The binder covers a surface made mostly of loops on an LTD domain-containing protein from Bacteroidota, where aromatic side chains lie beside small and polar residues.

Target sequence: MKQSRAFILFLIICIIFNSCSKDDDNPDITKSVVINELMAINSYTAADQDGEYDDWIELYNLSSNEINLEGYYLSDSKKNRTKWKFPPGTSIAGKGYLIIWADSDTTQAGLHTNYKLSSLGENVLLLSPDLEIIDHVEYGAQANELAYARVPNGTGSFVWRYATFNASND

Starting minibinder, 75 residues: QPPKFPKELREAIRKQNEERLEKKKKKIKNRKEKRKAKKDGKDDDDDDDDDYDAEKQYKDLQEAFEAFLEIMKQQ

Structure prediction before any mutation:
């Protein structure tokens, strides 16, 4: 009878311990921040803070933790990985989205690259400060007003669909 | 939820995409006629929008247009 109390207490501890840990991401979700959606022709889907409709790239943070992007790069060229660097103070909230305007207008407030996206297709690369590729998408020529987006959100393959600007693609 | 396209906007977008496809076909035809004058195209030039990839770009645009038409059928 005394052994049954210790056995029950041991089982309760094992349950609590097992429910506590989990961060054993399967190998398919090893990235923390991914390229989630992009749009290379934007006529009316979303405007920036100044009311302009431009190309955009959306990142998604798969983790529950805020991630600091200072010193990271976002490039449209495999051979020029340092083309655009995130400014100091840039972070992405856990399970959050971050919009970068690819509009060649670095004078605006917010995140604006020094390049535009080709509507005929190209690459987008998210790179670490050490220039390691964190995520890469190659998209083809775009029809007007479609986005190229991961479905399921953050983890899926890219498909052409209506934009889900700054929101889940699901 | 993405917003539904008004009928007039849907037709305008479809027309623009059809015009882009026809323009691309014409560019491919014209490049085939001019190909004998062009010598470049090596990796050392390193332009991501190389004119020699026009047929790939047409195919990609056609795939995007077909995806757009499929989505419009669901509206």
């Amino acid at each position: 009878m005394k052994q049954s109390r210790a056995f029950i207490l041991f089982l309760i501890i094992c349950i609590i311990f097992n429910s506590c840990s989990k961060d054993d991401d399967n190998p398919d979700i090893t990235k923390s921040v991914v390229i989630n959606e992009l749009m290379a022709i934007n006529s009316y889907t979303a405007a920036d803070q100044d009311g302009e409709y431009d190309d955009w790239i959306e990142l998604y943070n798969l983790s529950s933790n805020e991630i600091n992007l200072e010193g990271y790069y976002l490039s449209d060229s495999k051979k020029n990985r340092t083309k655009w660097k995130f400014p100091p103070g840039t972070s992405i909230a856990g399970k959050g989205y971050l919009i970068i305007w690819a509009d060649s207008d670095t004078t605006q407030a917010g995140l604006h690259t020094n390049y535009k996206l080709s509507s005929l297709g190209e690459n987008v690369l998210l790179l670490s400060p050490d220039l390691e590729i964190i995520d890469h998408v190659e998209y083809g020529a775009q029809a007007n007003e479609l986005a190229y987006a991961r479905v399921p959100n953050g983890t899926g393959s890219f498909v052409w669909r209506y934009a889900t600007f700054n929101a889940s693609n699901d | 939820q993405p917003p539904k396209f008004p009928k007039e906007l849907r037709e305008a977008i479809r027309k623009q995409n059809e015009e882009r496809l026809e323009k691309k076909k014409k560019k491919i035809k014209n490049r085939k006629e001019k190909r004998k004058a062009k010598k470049d195209g090596k990796d050392d030039d390193d332009d991501d929008d190389d004119d020699y990839d026009a047929e790939k770009q047409y195919k990609d645009l056609q795939e995007a247009f077909e995806a757009f038409l499929e989505i419009m059928k669901q509206q």

The binder's N-terminal loop and helix 1 meet target residues including Y44, N144 and Y162, while helix 2 runs past A141, L146 and W160. All structures and effects described here are computed predictions, untested by experiment. Each candidate is made from the best design so far, called the parent.

## Candidate 1: F68→D

Is the F68→D candidate predicted to bind worse than the parent? Yes, worse. In helix 2, F68 rests against target L146, whereas the aspartate version cannot be placed reliably on the target. Trading a hydrophobic ring for a small, charged group probably suits that leucine poorly. The parent stays.

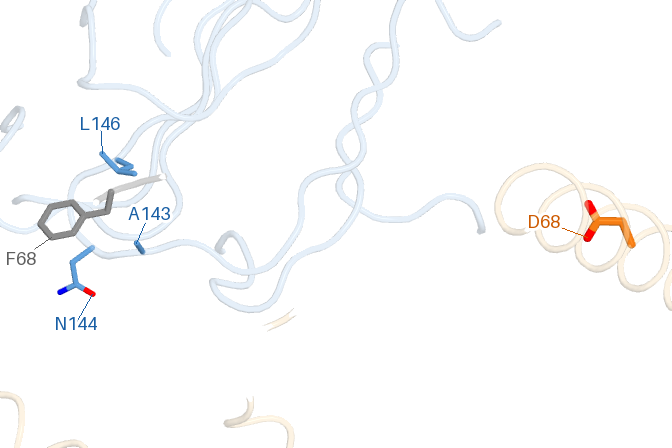
F68→D laid onto the parent's pose, with the old side chain gray, the new one orange, and target A143, N144 and L146 blue. Only one of the repeated predictions is pictured each time, with dashes for its possible hydrogen bonds; the text goes by what most predictions agree on, which may be fewer bonds.

## Candidate 2: F65→L and Q75→Y

Does predicted binding rise after F65→L and Q75→Y? Yes, it rises. F65 in helix 2 only grazes target A143, and the terminal Q75 hydrogen-bonds to target Y162; neither replacement holds a steady contact. Elsewhere, binder R20 gains a hydrogen bond to target N144, while binder F5 loses contact with Y162. These shifts do not clearly explain the gain or single out either swap. Both are carried forward.

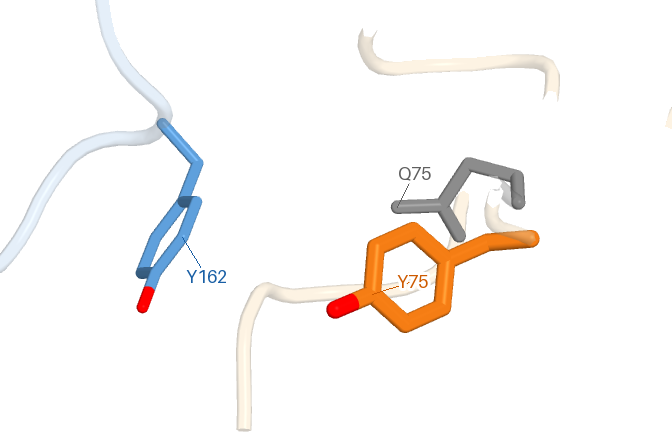
Q75→Y beside target Y162.

## Candidate 3: L61→I

What is the expected effect of L61→I on binding? It is expected to diminish binding greatly. L61 in helix 2 sits against target A141, and with isoleucine no dependable binding arrangement emerges. Both residues are hydrophobic and equal in size, so shape is the likely problem: isoleucine branches closer to the backbone. The leucine stays.

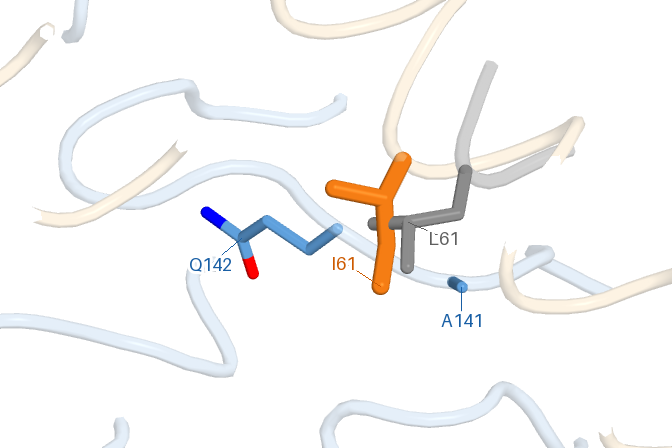
L61→I beside target A141 and Q142.

## Candidate 4: E63→K and A64→P

True or false: the candidate with E63→K and A64→P is predicted to bind about as well as the parent? False; its predicted binding is far worse. In helix 2, E63 has no stable partner on the target, but A64 nestles against target A143 and W160. The candidate's placement is uncertain. Proline may distort the helix, although the charge reversal could also contribute. Neither swap is kept.

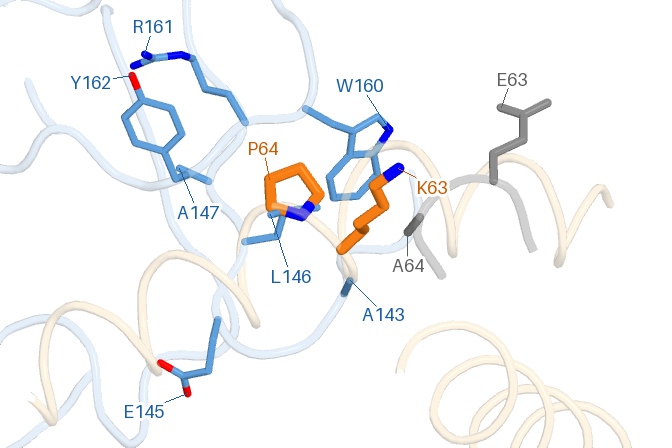
A64→P and E63→K laid onto the parent's pose, near target A143, L146, W160 and Y162.

## Candidate 5: L9→Q and A67→N

For predicted binding, are L9→Q and A67→N together an improvement or a regression? A regression. L9 in helix 1 lies against target Y44, and A67 in helix 2 against target W160. The candidate yields no trustworthy pose. Polar amides may be poorer partners for these rings, but the two effects cannot be separated. The parent stays.

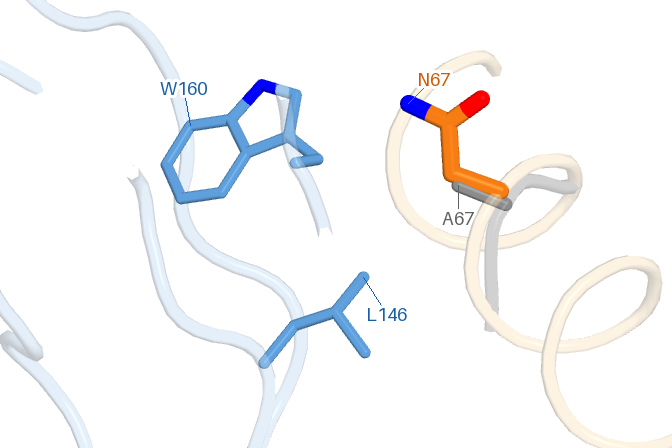
A67→N beside target L146 and W160.

## Candidate 6: N17→S and I71→D

Is a candidate with N17→S and I71→D worth synthesizing for tighter binding? No, it is predicted to bind far worse. N17 in helix 1 touches target A143 and N144 and hydrogen-bonds to the N144 backbone. I71 in helix 2 leans on target L146 and R161. The new contacts are uncertain, but serine may fall short of the backbone, and aspartate would put charge on a hydrophobic patch. Either could be responsible, and both are dropped.

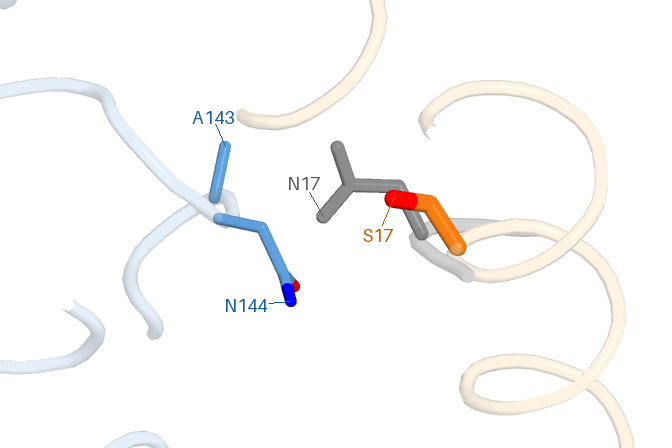
N17→S laid onto the parent's pose, beside target A143 and N144.

## Candidate 7: I13→R and K56→R

Do I13→R and K56→R make modelled binding worse than the parent's? Yes, far worse. I13 in helix 1 fits among target Y44, N144 and E145, while K56 in helix 2 makes no lasting contact. The candidate has no convincing placement. A long, charged arginine at position 13 is the likelier cause, though it is not tested alone. The parent stays.

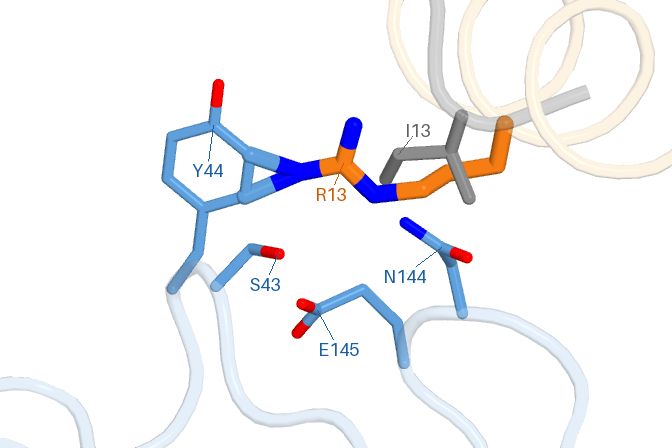
I13→R among target S43, Y44, N144 and E145.

## Candidate 8: P3→I and D47→E

Does computed binding rise after P3→I and D47→E? Yes, it does. In the N-terminal loop, P3 touches target Y162; I3 instead meets target T45 and forms a backbone-to-backbone hydrogen bond with target A163. Binder P2, F5 and I71 also gain contacts with target T164, T45 and W160, respectively.

Unlike proline, isoleucine has a backbone NH and no ring constraining the chain, which may permit the pairing. Position 47 in helix 2 has no steady target contact before or after, so the loop swap is the more plausible contributor, though this is unproven. Both enter the new parent.

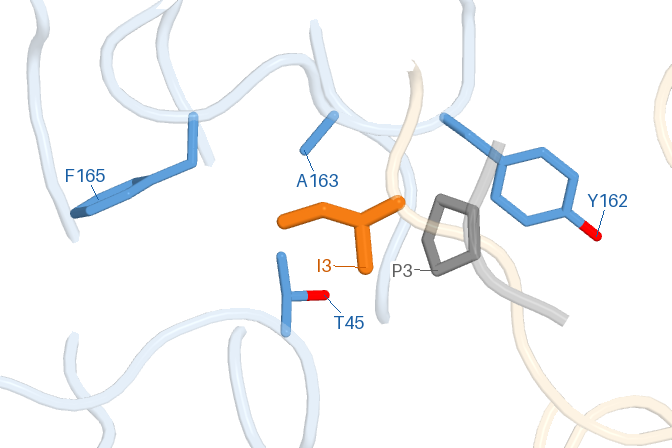
P3→I near target T45, Y162, A163 and F165.

## Candidate 9: M72→I

In brief, what is M72→I expected to do to binding? It should have essentially no effect. Both side chains merely brush target Y162 from helix 2, which may explain the tolerance. Binder Q16 loses its hydrogen bond to target N144 at no evident cost. The parent keeps M72.

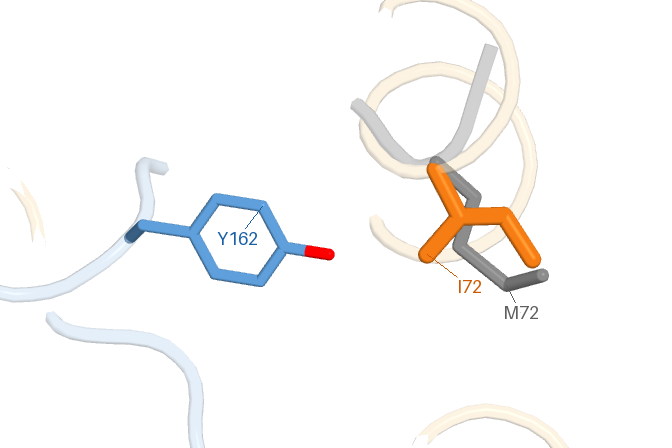
M72→I beside target Y162.

## Candidate 10: A64→P

True or false: A64→P alone leaves predicted binding about equal to the parent's? False; the candidate is predicted to bind worse. Proline retains alanine's contacts with target A143 and W160 and adds A141, while binder D60 loses its contact with A141. Because proline cannot donate a backbone hydrogen bond, strain in helix 2 is a reasonable explanation. The alanine stays.

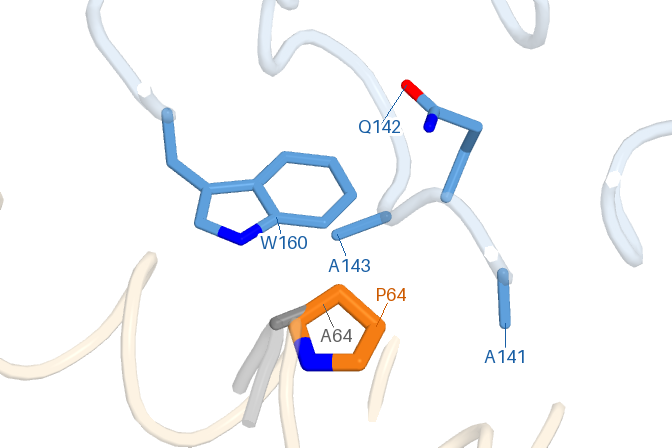
A64→P near target A141, Q142, A143 and W160.

## Candidate 11: Q16→D

Is Q16→D an improvement or a regression in modelled binding? A large regression. Q16 in helix 1 hydrogen-bonds to target N144, and the aspartate version finds no reliable pose. Candidate 9 loses that bond harmlessly, so the trouble more likely lies in aspartate's negative charge or its poorer fit in a helix. The swap is dropped.

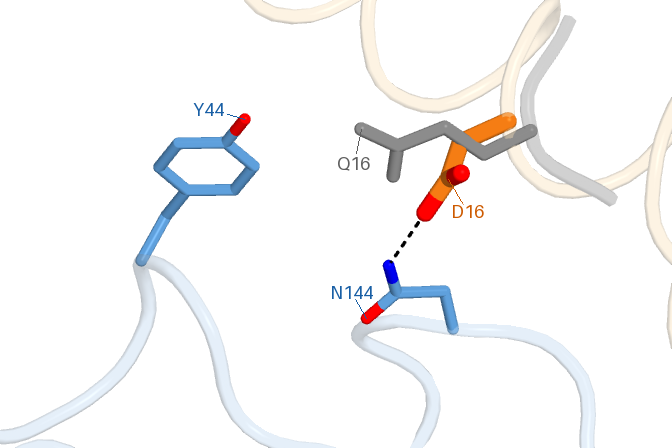
Q16→D beside target Y44 and N144.

## Candidate 12: A12→K

Is the A12→K candidate worth making if the goal is tighter binding? Likely yes, as it is predicted to bind better. A12 in helix 1 has no steady hold on the target, whereas lysine lies along target Y44 and hydrogen-bonds to it. Its long carbon chain and terminal amine seem well matched to tyrosine's ring and hydroxyl. Although binder Q16 loses its bond to target N144, this becomes the parent.

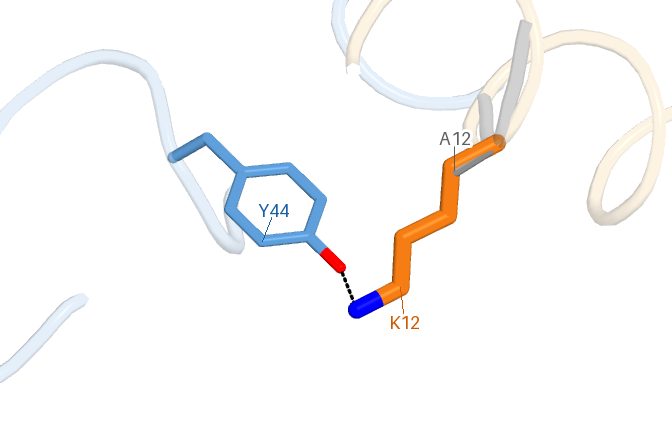
A12→K beside target Y44.

## Candidate 13: I3→V and R10→F

Is the candidate with I3→V and R10→F expected to bind worse than the parent? Yes, worse. In the loop, valine keeps the contact with target T45 and the backbone bond to target A163, and also presses against A163. In helix 1, R10 skims target Y162, while F10 has no consistent contact. Binder P2 gains contact with Y162 as F5 loses it. The contacts offer no clear explanation, and neither swap is kept.

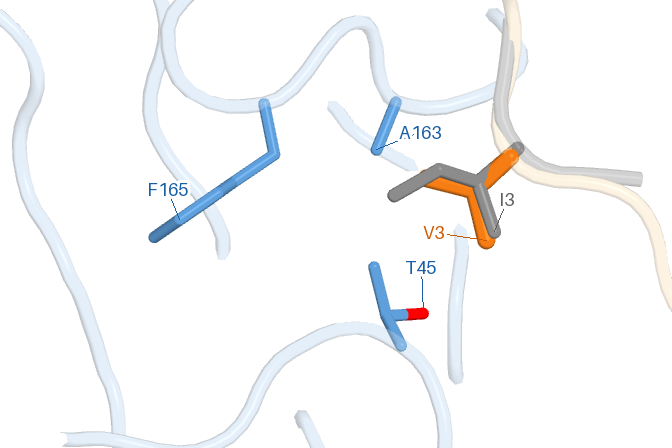
I3→V near target T45, A163 and F165.

## Candidate 14: F68→L

Does predicted binding rise after F68→L? No, it stays about flat. Leucine preserves the helix 2 contact with target L146 and adds Y162. Binder P2 also reaches Y162, while binder D60 leaves target G140. Together with candidate 1, this suggests that position 68 needs hydrophobic bulk but can do without a ring. The parent keeps F68.

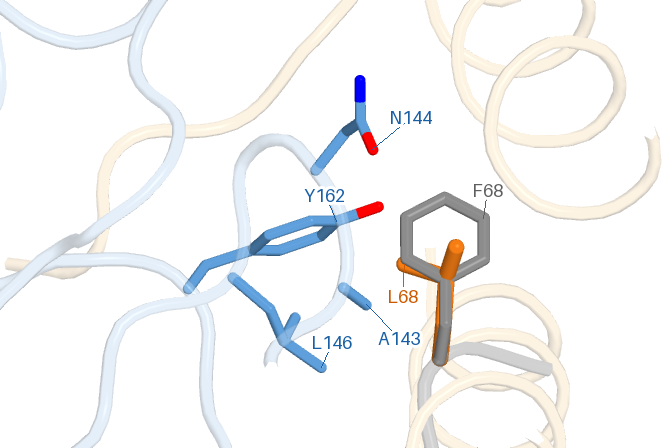
F68→L near target A143, N144, L146 and Y162.

## Candidate 15: Y75→Q

What effect on binding is expected from Y75→Q? It is expected to enhance binding. In this parent the terminal Y75 rests on target Y162, and the restored glutamine does too. Binder P2 gains contact with Y162, but K12 loses its hydrogen bond to target Y44, and D60 and I71 part from target G140 and R161, respectively. The contacts do not account for the improvement. Q75 is carried forward.

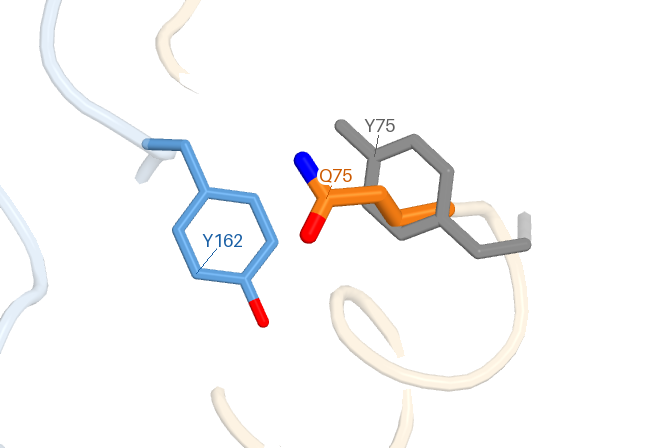
Y75→Q beside target Y162.

## Candidate 16: L61→F and E63→K

True or false: with L61→F and E63→K, computed binding roughly matches the parent's? False; it is predicted to be far worse. In helix 2, F61 extends leucine's contact with target A141 to Q142 and A143, and K63 settles on target W160, which E63 scarcely reaches. Other contacts come and go: binder K12 regains its hydrogen bond to target Y44, but R20 loses one to target S119, and P2 and F68 leave target Y162. The larger ring may shift the binder, though E63→K is never tested alone and could share the blame. The parent stays.

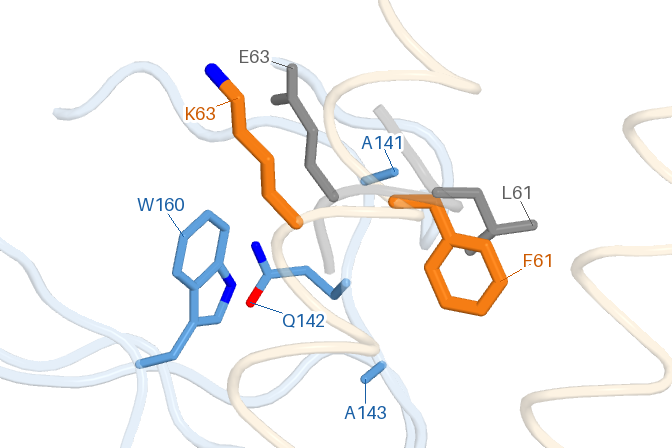
L61→F and E63→K near target A141, Q142, A143 and W160.

## The final design

Candidate 15 is the best overall and is predicted to bind far better than the start, with a confidently modelled interface. It carries P3→I, A12→K, D47→E and F65→L, with position 75 back to glutamine.

Final sequence: QPIKFPKELREKIRKQNEERLEKKKKKIKNRKEKRKAKKDGKDDDDEDDDDYDAEKQYKDLQEALEAFLEIMKQQ

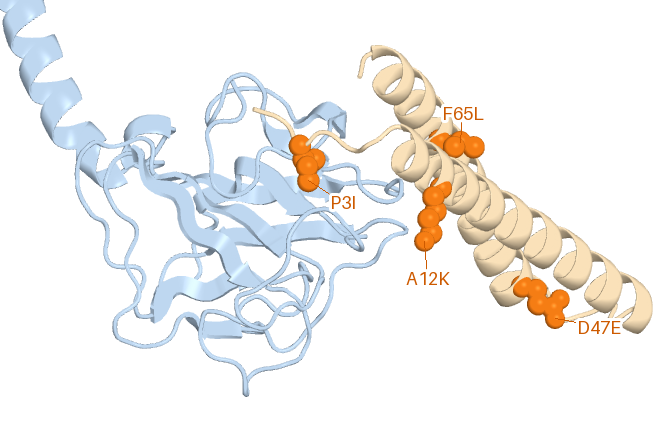
The final complex, with the target pale blue, the binder pale orange, and side chains that differ from the start as orange spheres.

## What this target wants from a binder

In the N-terminal loop, the predictions favor I3, whose backbone pairs with target A163, flanked by P2 and F5 against target Y162. In helix 1, they favor hydrophobic L9 and I13 and a long lysine at 12 around target Y44. Polar side chains follow: in the final model, binder Q16 hydrogen-bonds to target Y44, N17 to target N144, and R20 to target S119, Q142 and N144.

In helix 2, they favor leucine at 61 against target A141, small alanines at 64 and 67 against target W160, and hydrophobic side chains over target L146: phenylalanine or leucine at 68 and isoleucine at 71.

Single swaps argue against aspartate at 16 or 68, isoleucine at 61 and proline at 64. Paired swaps warn, less certainly, against polar or charged residues at 9, 13, 67 and 71, serine at 17 and phenylalanine at 61. Throughout, the predictions favor side chains of suitable shape and chemistry over those that simply touch more of the target.